Reading a minibinder interface on Spiroplasma dihydrofolate reductase

A lysine on a loop of Spiroplasma dihydrofolate reductase touches two of this minibinder's helices at once. Nearby lie a hydrophobic patch and several more basic side chains.

Target sequence: MISLIWAQTKNNVIGKNNSLPWNIKKEMQHFVDYTRGKDVLMGRNTFDSLKKKPLPNRKNIVITSRPLELEYNEIVIYNNLNNVLNEYKKIDKELVVIGGAQIFNEAMKYADKLVVSIINNNYDGNVFFPDWNKEDFNLIKKNECEEFTIYVYERK

Starting binder, 66 residues: SEEELLEEAAEEAEAAIEEIAKLPKEQRDDAFDYFKNEISKRGGKAAEYAIDYEYLFYNYKLPLLQ

The predicted pose of the binder on its target:
């Protein structure tokens, strides 16, 4: 089963320079709570942007054709994104895609579930979530919080 | 409640990173490792959650505190 998790502004901002332009404690807790204990998938650029890696208490899967400079426990490397996505489509185990934008764009057609935080306030940024077709998905849950709203979608 | 315990753990992690942000940039990675190791000595679910949150805050939010 393939899930995408992200947080964005209403105008699709997901980042600024390798960082989040907002500081919302409960939204970060939501990310920890959702991804903890699961397999997470990221591109090489996202992995390289982590100052402290791997993310603990999760199997970190990194898409890259280049070897990592250091060996890390709990990191698995694949050089083909489609192979990993096809594998997880066939099994009863969740793979949570955590970015970046190019990986989200490629993974969207495989996604069974989308977990989206919409930040109430506006923030400027230079990294945007790619366009996606909302008609392919049903909204199944909406959880309104003080500074953001969580929308959960499932593929039709 | 477990929810309150985890909120306190996240607050502790955030406070630790805010103190690290007061240090020169070249000292921050070592300071992070020091605080992470001190928290890990406590053990338990709250300590594990604090470390987990601390990683994410350090990776995604520390640049904002500069």
């Amino acid at each position: 089963m393939i899930s995408l998790i992200w947080a964005q502004t209403k105008n699709n901002v997901i980042g600024k320079n390798n960082s989040l332009p907002w500081n919302i404690k409960k939204e970060m807790q939501h990310f920890v709570d959702y991804t903890r204990g699961k397999d997470v998938l990221m591109g090489r650029n996202t992995f390289d942007s982590l100052k402290k890696k791997p993310l603990p208490n999760r199997k970190n899967i990194v898409i890259t054709s280049r070897p990592l400079e250091l060996e890390y426990n709990e990191i698995v490397i694949y050089n083909n994104l489609n192979n990993v996505l096809n594998e997880y489509k066939k099994i009863d185990k969740e793979l949570v895609v955590i970015g970046g934008a190019q990986i989200f764009n490629e993974a969207m057609k495989y996604a069974d579930k989308l977990v989206v935080s919409i930040i109430n306030n506006n923030y400027d940024g230079n990294v945007f979530f790619p366009d996606w077709n909302k008609e392919d998905f049903n909204l199944i849950k909406k959880n309104e919080c003080e500074e953001f709203t969580i929308y959960v979608y499932e593929r039709k | 409640s477990e929810e309150e315990l985890l909120e306190e753990a996240a607050e502790e992690a955030e406070a630790a990173i805010e103190e690290i942000a007061k240090l020169p940039k070249e000292q921050r990675d070592d300071a992070f490792d020091y605080f992470k190791n001190e928290i890990s000595k406590r053990g338990g679910k709250a300590a594990e959650y604090a470390i987990d949150y601390e990683y994410l805050f350090y990776n995604y939010k520390l640049p904002l505190l500069q």

That lysine is the target's Lys52, and the patch includes its Met28, Phe31 and Val32. All structures and binding outcomes here are computational estimates, and none has been measured. Each variant mutates the best design so far and is compared with it.

Does the N59M variant represent an improvement in predicted binding? No, a regression. On the binder's third helix, Asn59 rests against target Leu50 and Lys52 and hydrogen-bonds to the backbone of Lys51 and Lys52. Methionine has no amide to make those bonds, a likely reason why no reliable bound structure emerges.

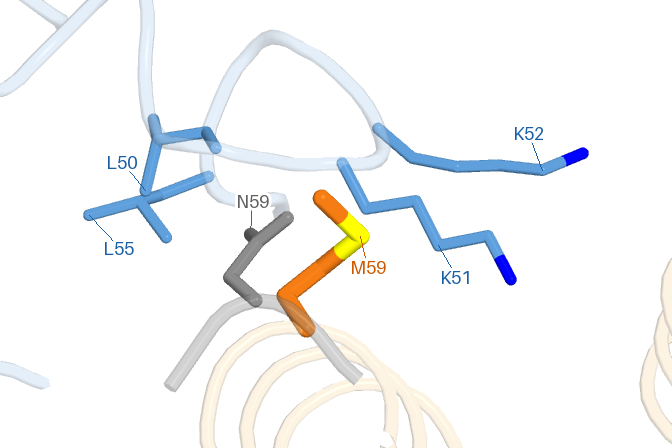
N59M beside target Leu50, Lys51, Lys52 and Leu55, with the old side chain gray, the new one orange and target residues blue. Dashes in these pictures mark polar contacts in a single prediction; a bond that most other predictions lack is treated as absent in the text.

Does L56P confer improved recognition of the target? No, predicted recognition worsens greatly, and the placement becomes uncertain. Binder Leu56, midway along the third helix, lies against target Met28, Phe31, Val32 and Leu55. Proline has less reach and cannot donate a backbone hydrogen bond, so it probably distorts this helix.

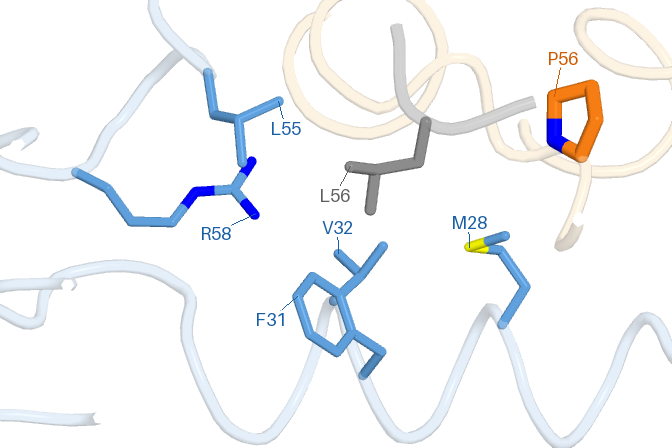
L56P overlaid on the earlier pose, near target Met28, Phe31, Val32 and Leu55.

How does D29E+F32P compare with the best design so far? It is predicted to underperform badly, with no dependable pose. Both original residues sit on the binder's second helix and touch target Lys52, Asp29 also forming a backbone hydrogen bond. A helix-breaking proline is the natural suspect, but the longer acid may contribute.

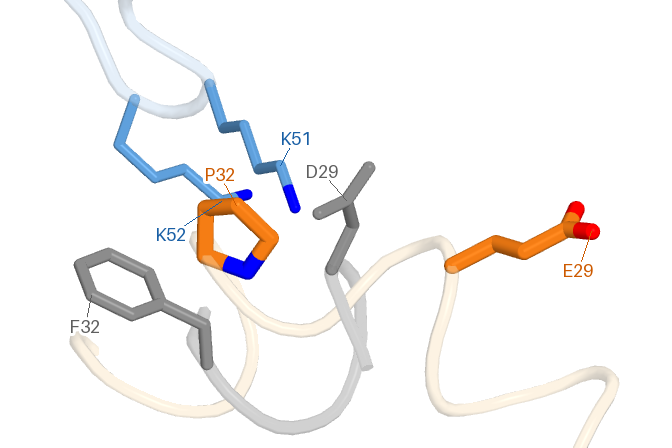
D29E+F32P overlaid on the earlier pose, near target Lys51 and Lys52.

Would F32H+Y58E hurt how the binder sticks? Yes, it is predicted to hurt. Binder Phe32 leans on target Lys52, and binder Tyr58 on Lys51 and Lys52. Aromatic faces suit the hydrocarbon stems of lysines, and more polar replacements may lose that fit even when one offers an opposite charge. The variant's own contacts are uncertain.

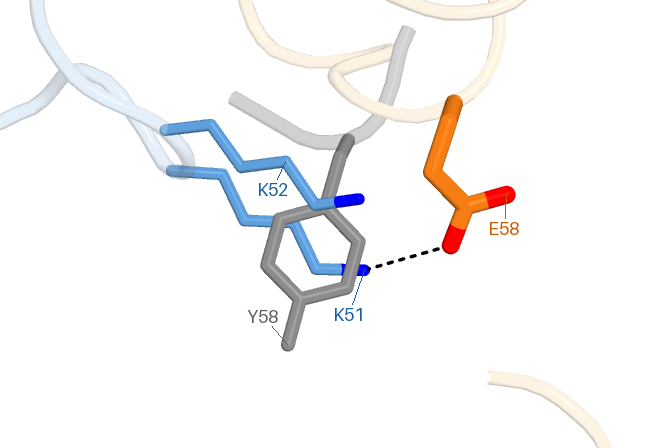
Y58E beside target Lys51 and Lys52.

True or false: does F32L+Y53D strengthen binding? False; modelled binding gets much weaker, and the complex is poorly defined. Besides removing the ring beside target Lys52, this variant removes binder Tyr53, which spans Lys25, Met28 and Gln29 on the target's helix. A short, charged aspartate could hardly cover that surface, though the two effects cannot be separated.

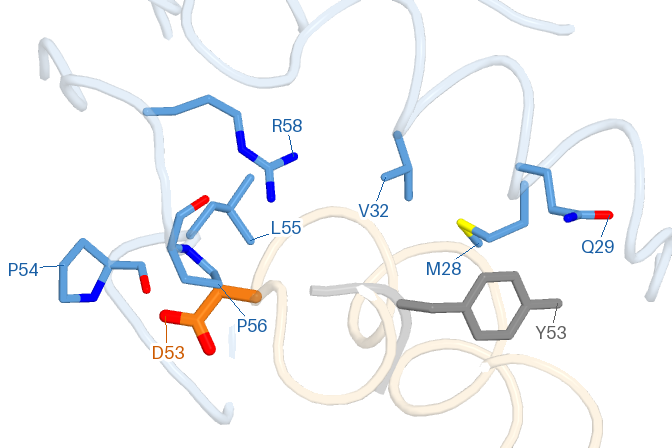
Y53D overlaid on the earlier pose, with target residues including Met28, Gln29 and Val32.

What is the expected affinity change for D52G+K61W? A large decrease, with no trustworthy pose. Binder Asp52 forms salt bridges with target Arg36 and Arg58 and touches Val32, while binder Lys61 meets target Asn23 and Met28. Glycine gives up the charge and may loosen the helix; tryptophan may be too bulky. Either could be responsible.

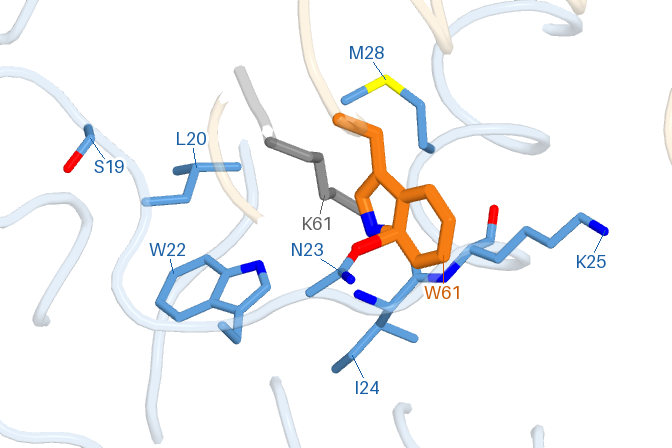
K61W among target residues including Asn23, Lys25 and Met28.

Does D52S+N59Y represent an improvement in predicted binding? No, a large regression, again without a settled structure. Serine cannot replace the charge of binder Asp52 between the target arginines, and tyrosine puts a large ring where binder Asn59 bonded to the loop backbone. Two polar anchors probably go at once.

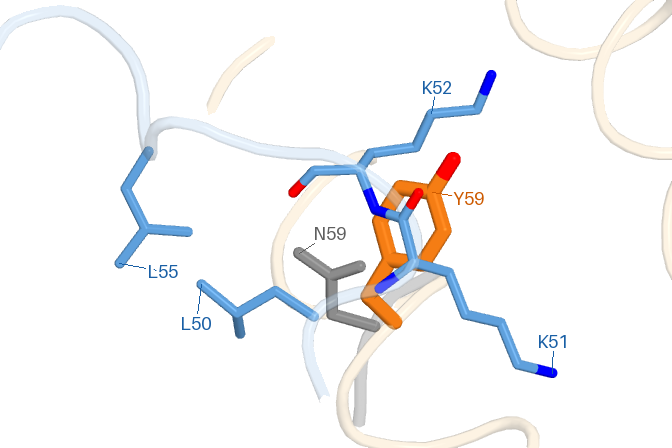
N59Y overlaid on the earlier pose, near target Leu50, Lys51 and Lys52.

Does F32N confer improved recognition? No, computed recognition worsens and the pose becomes unreliable. This time the loss of binder Phe32 stands alone. A small amide offers little surface to the stem of target Lys52, which suggests that the ring matters, as the paired substitutions here also allow.

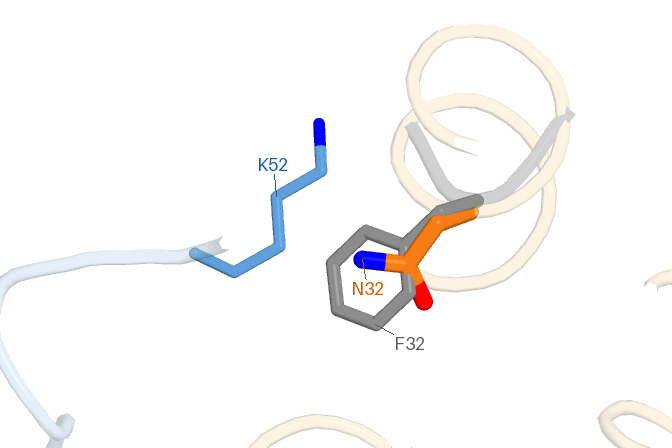
F32N overlaid on the earlier pose, beside target Lys52.

How does E11R+Y55K fare against the best design so far? It probably underperforms, and its predicted placement is unclear. Glu11, on the binder's first helix, forms a salt bridge with target Lys25, while binder Tyr55 lies against target Lys52 and Pro56. Both mutations bring positive charge toward a lysine, so repulsion is plausible, as is lost packing.

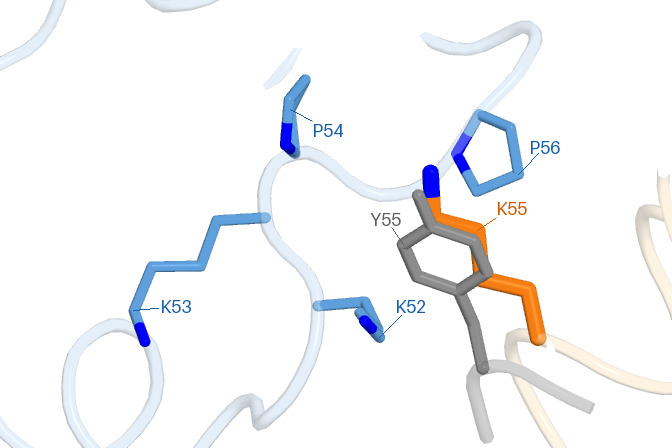
Y55K beside target Lys52, Lys53, Pro54 and Pro56.

Would L56K hurt how the binder sticks? No, it is predicted to help a great deal, and it becomes the best design so far. Binder Lys56 keeps leucine's contacts with target Met28, Phe31 and Val32, presumably through its hydrocarbon stem, but leaves Leu55. Binder Tyr53 shifts from target Met28 to Val32 and hydrogen-bonds to Asp33, and binder Glu14 gains packing against target Lys25. Meanwhile the binder loses Glu48's salt bridge to target Arg36 and Tyr60's backbone hydrogen bond to target Ser19. These exchanges do not clearly explain so large a gain.

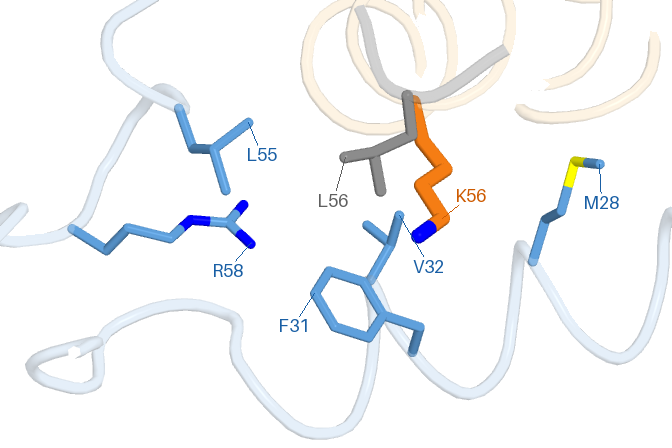
L56K near target Met28, Phe31, Val32, Leu55 and Arg58.

True or false: does E7I+Y60F, added to L56K, strengthen binding? False; predicted binding gets far weaker, with no convincing pose. Isoleucine cannot keep the salt bridge from binder Glu7 to target Lys26. Binder Tyr60 nestles against target Leu20, Met28 and Leu50, and phenylalanine removes only its hydroxyl. The lost charge pair is a plausible cause, but neither mutation is tested alone.

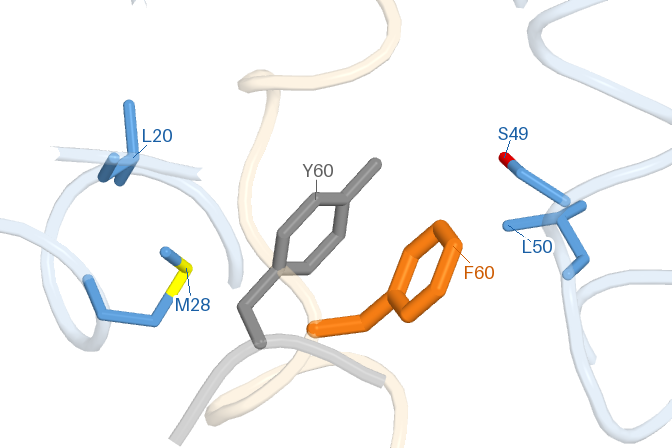
Y60F near target Leu20, Met28, Ser49 and Leu50.

What is the expected affinity change for L6K+K61L? An increase, and both mutations join L56K in the best design so far. Binder Leu6 only grazes the target, whereas Lys6 settles against target Asp33, an acid that should suit it. Binder Leu61 gives up lysine's hydrogen bond to target Asn23, keeps Met28 and adds Lys25, perhaps benefiting from losing a like charge. Binder Glu48 regains its salt bridge to target Arg36, while binder Asp52 loses the one to Arg58. The credit belongs to the pair.

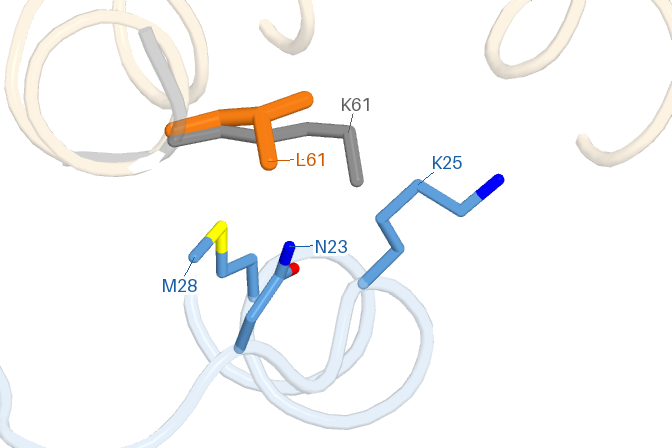
K61L beside target Asn23, Lys25 and Met28.

Does K56I represent an improvement in predicted binding? No; it is neither better nor worse, so lysine stays. Binder Ile56 keeps target Phe31 and Val32 and trades Met28 for Leu55. Binder Asp52 recovers target Val32 and Arg58, and binder Asp29 swaps its packing and backbone bond with target Lys52 for a salt bridge. A positive charge thus seems unnecessary at position 56 in this background, leaving leucine's poorer showing unexplained.

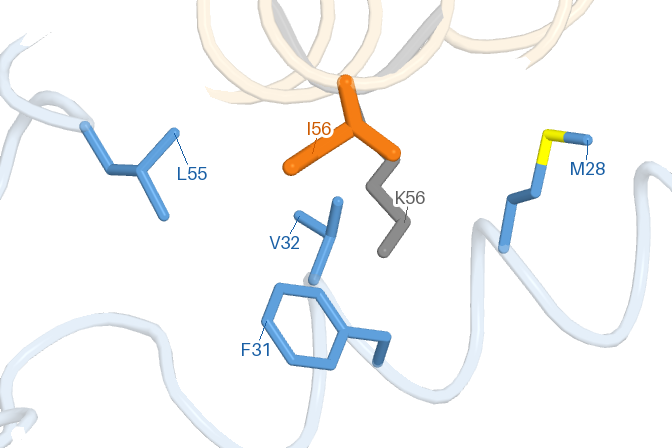
K56I beside target Met28, Phe31, Val32 and Leu55.

Does Y60M confer improved recognition? No; modelled recognition is essentially unaffected, and tyrosine stays. Binder Met60 holds target Leu20 and Met28 but lets go of Leu50, and binder Leu61 slips off target Lys25. A flexible hydrophobic chain apparently serves here, without a ring or hydroxyl.

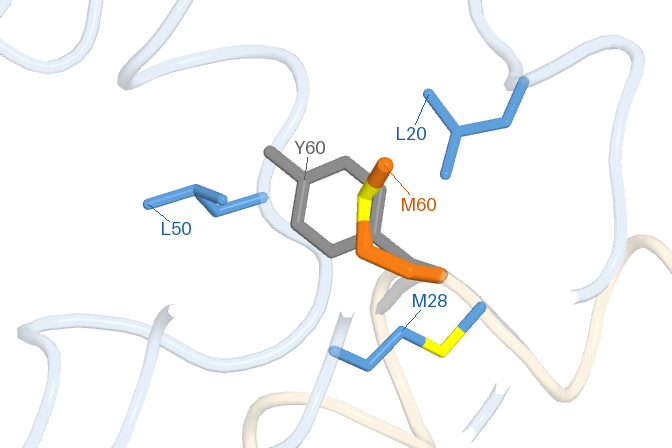
Y60M beside target Leu20, Met28 and Leu50.

How does L5A+Y60M compare with the best design so far? It is predicted to underperform by a wide margin. Neither leucine nor alanine at binder position 5, on the first helix, steadily touches the target, and binder Met60 meets target Leu20 and Met28 as before. Binder Asp52 even regains target Arg58, and binder Asn59 adds packing on target Lys52. The contacts do not explain the drop, but Y60M alone was neutral, which points to L5A.

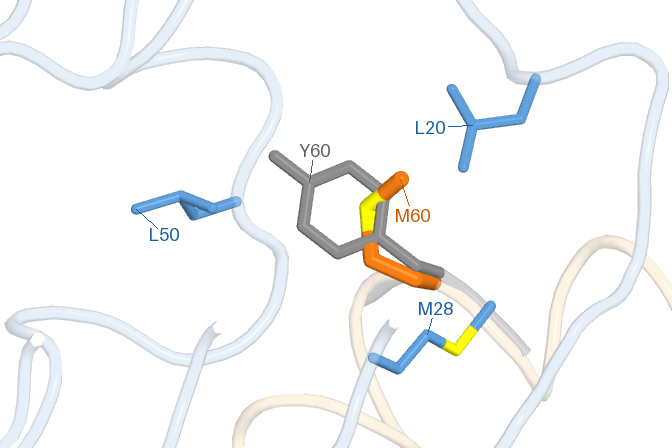
Y60M, in the L5A+Y60M variant, near target Leu20, Met28 and Leu50.

Would K56I+Y60M hurt how the binder sticks? No, the prediction shows no real effect, and neither mutation is kept. Binder Ile56 covers target Phe31, Val32 and Leu55, binder Met60 covers target Leu20 and Met28, and binder Asp52 recovers target Val32 and Arg58. The hydrophobic patch seems to accept both replacements together.

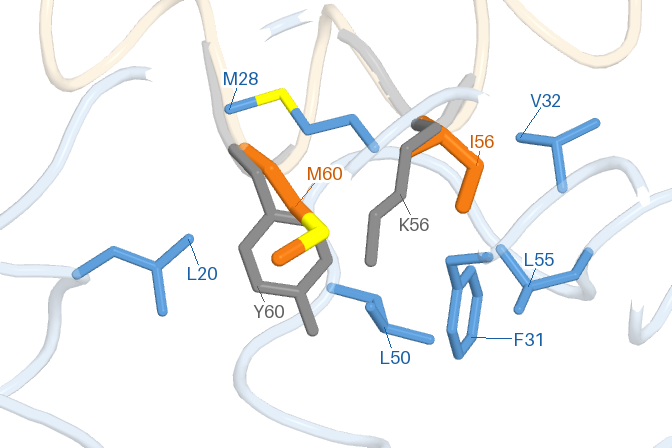
K56I+Y60M among target Leu20, Met28, Phe31, Val32, Leu50 and Leu55.

True or false: does L5A alone strengthen binding? False; computed binding gets much weaker, and no reliable pose remains. Binder Leu5 has no lasting target contact to lose. It may support the binder's own fold or the position of its first helix, though that is an inference.

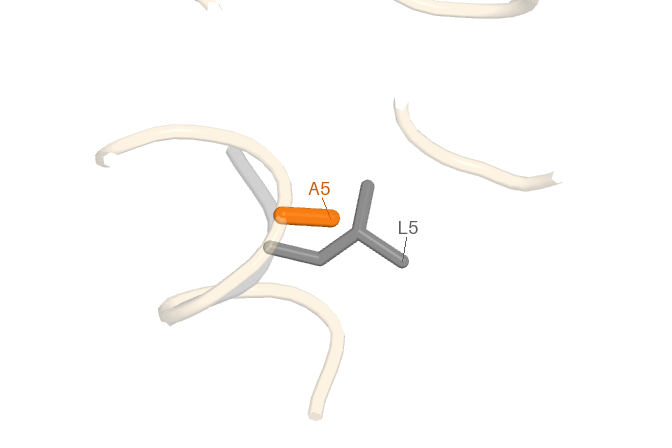
L5A overlaid on the earlier pose, with no target residue close enough to draw.

The best design overall is L6K+L56K+K61L, predicted to bind far better than the start, with a confidently modelled interface.

Final binder: SEEELKEEAAEEAEAAIEEIAKLPKEQRDDAFDYFKNEISKRGGKAAEYAIDYEYKFYNYLLPLLQ

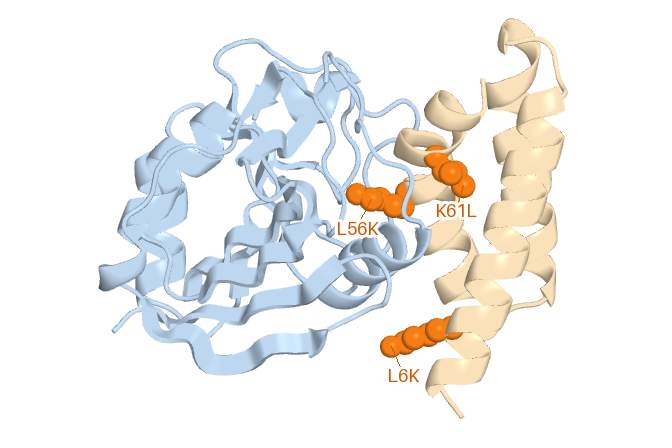
The final complex, with the target pale blue, the binder pale orange and the mutated side chains as orange spheres.

The predictions favor a binder whose third helix covers the target's hydrophobic patch. Lysine or isoleucine suits binder position 56 against target Phe31 and Val32, and tyrosine or methionine suits position 60 against target Leu20 and Met28. Around the target's Lys52 loop, they favor the ring of binder Phe32 and the amide of binder Asn59.

Support for other positions comes from paired mutations and is less certain. It favors keeping binder Tyr53, Tyr55 and Tyr58 for packing, acids at binder positions 7 and 52 facing target Lys26 and Arg36, and binder Lys6 together with Leu61. The changes to avoid, by these predictions, are proline within the contacting helices, removal of acids that face the target's basic residues, and trimming binder Leu5 to alanine, even though it makes no steady contact with the target.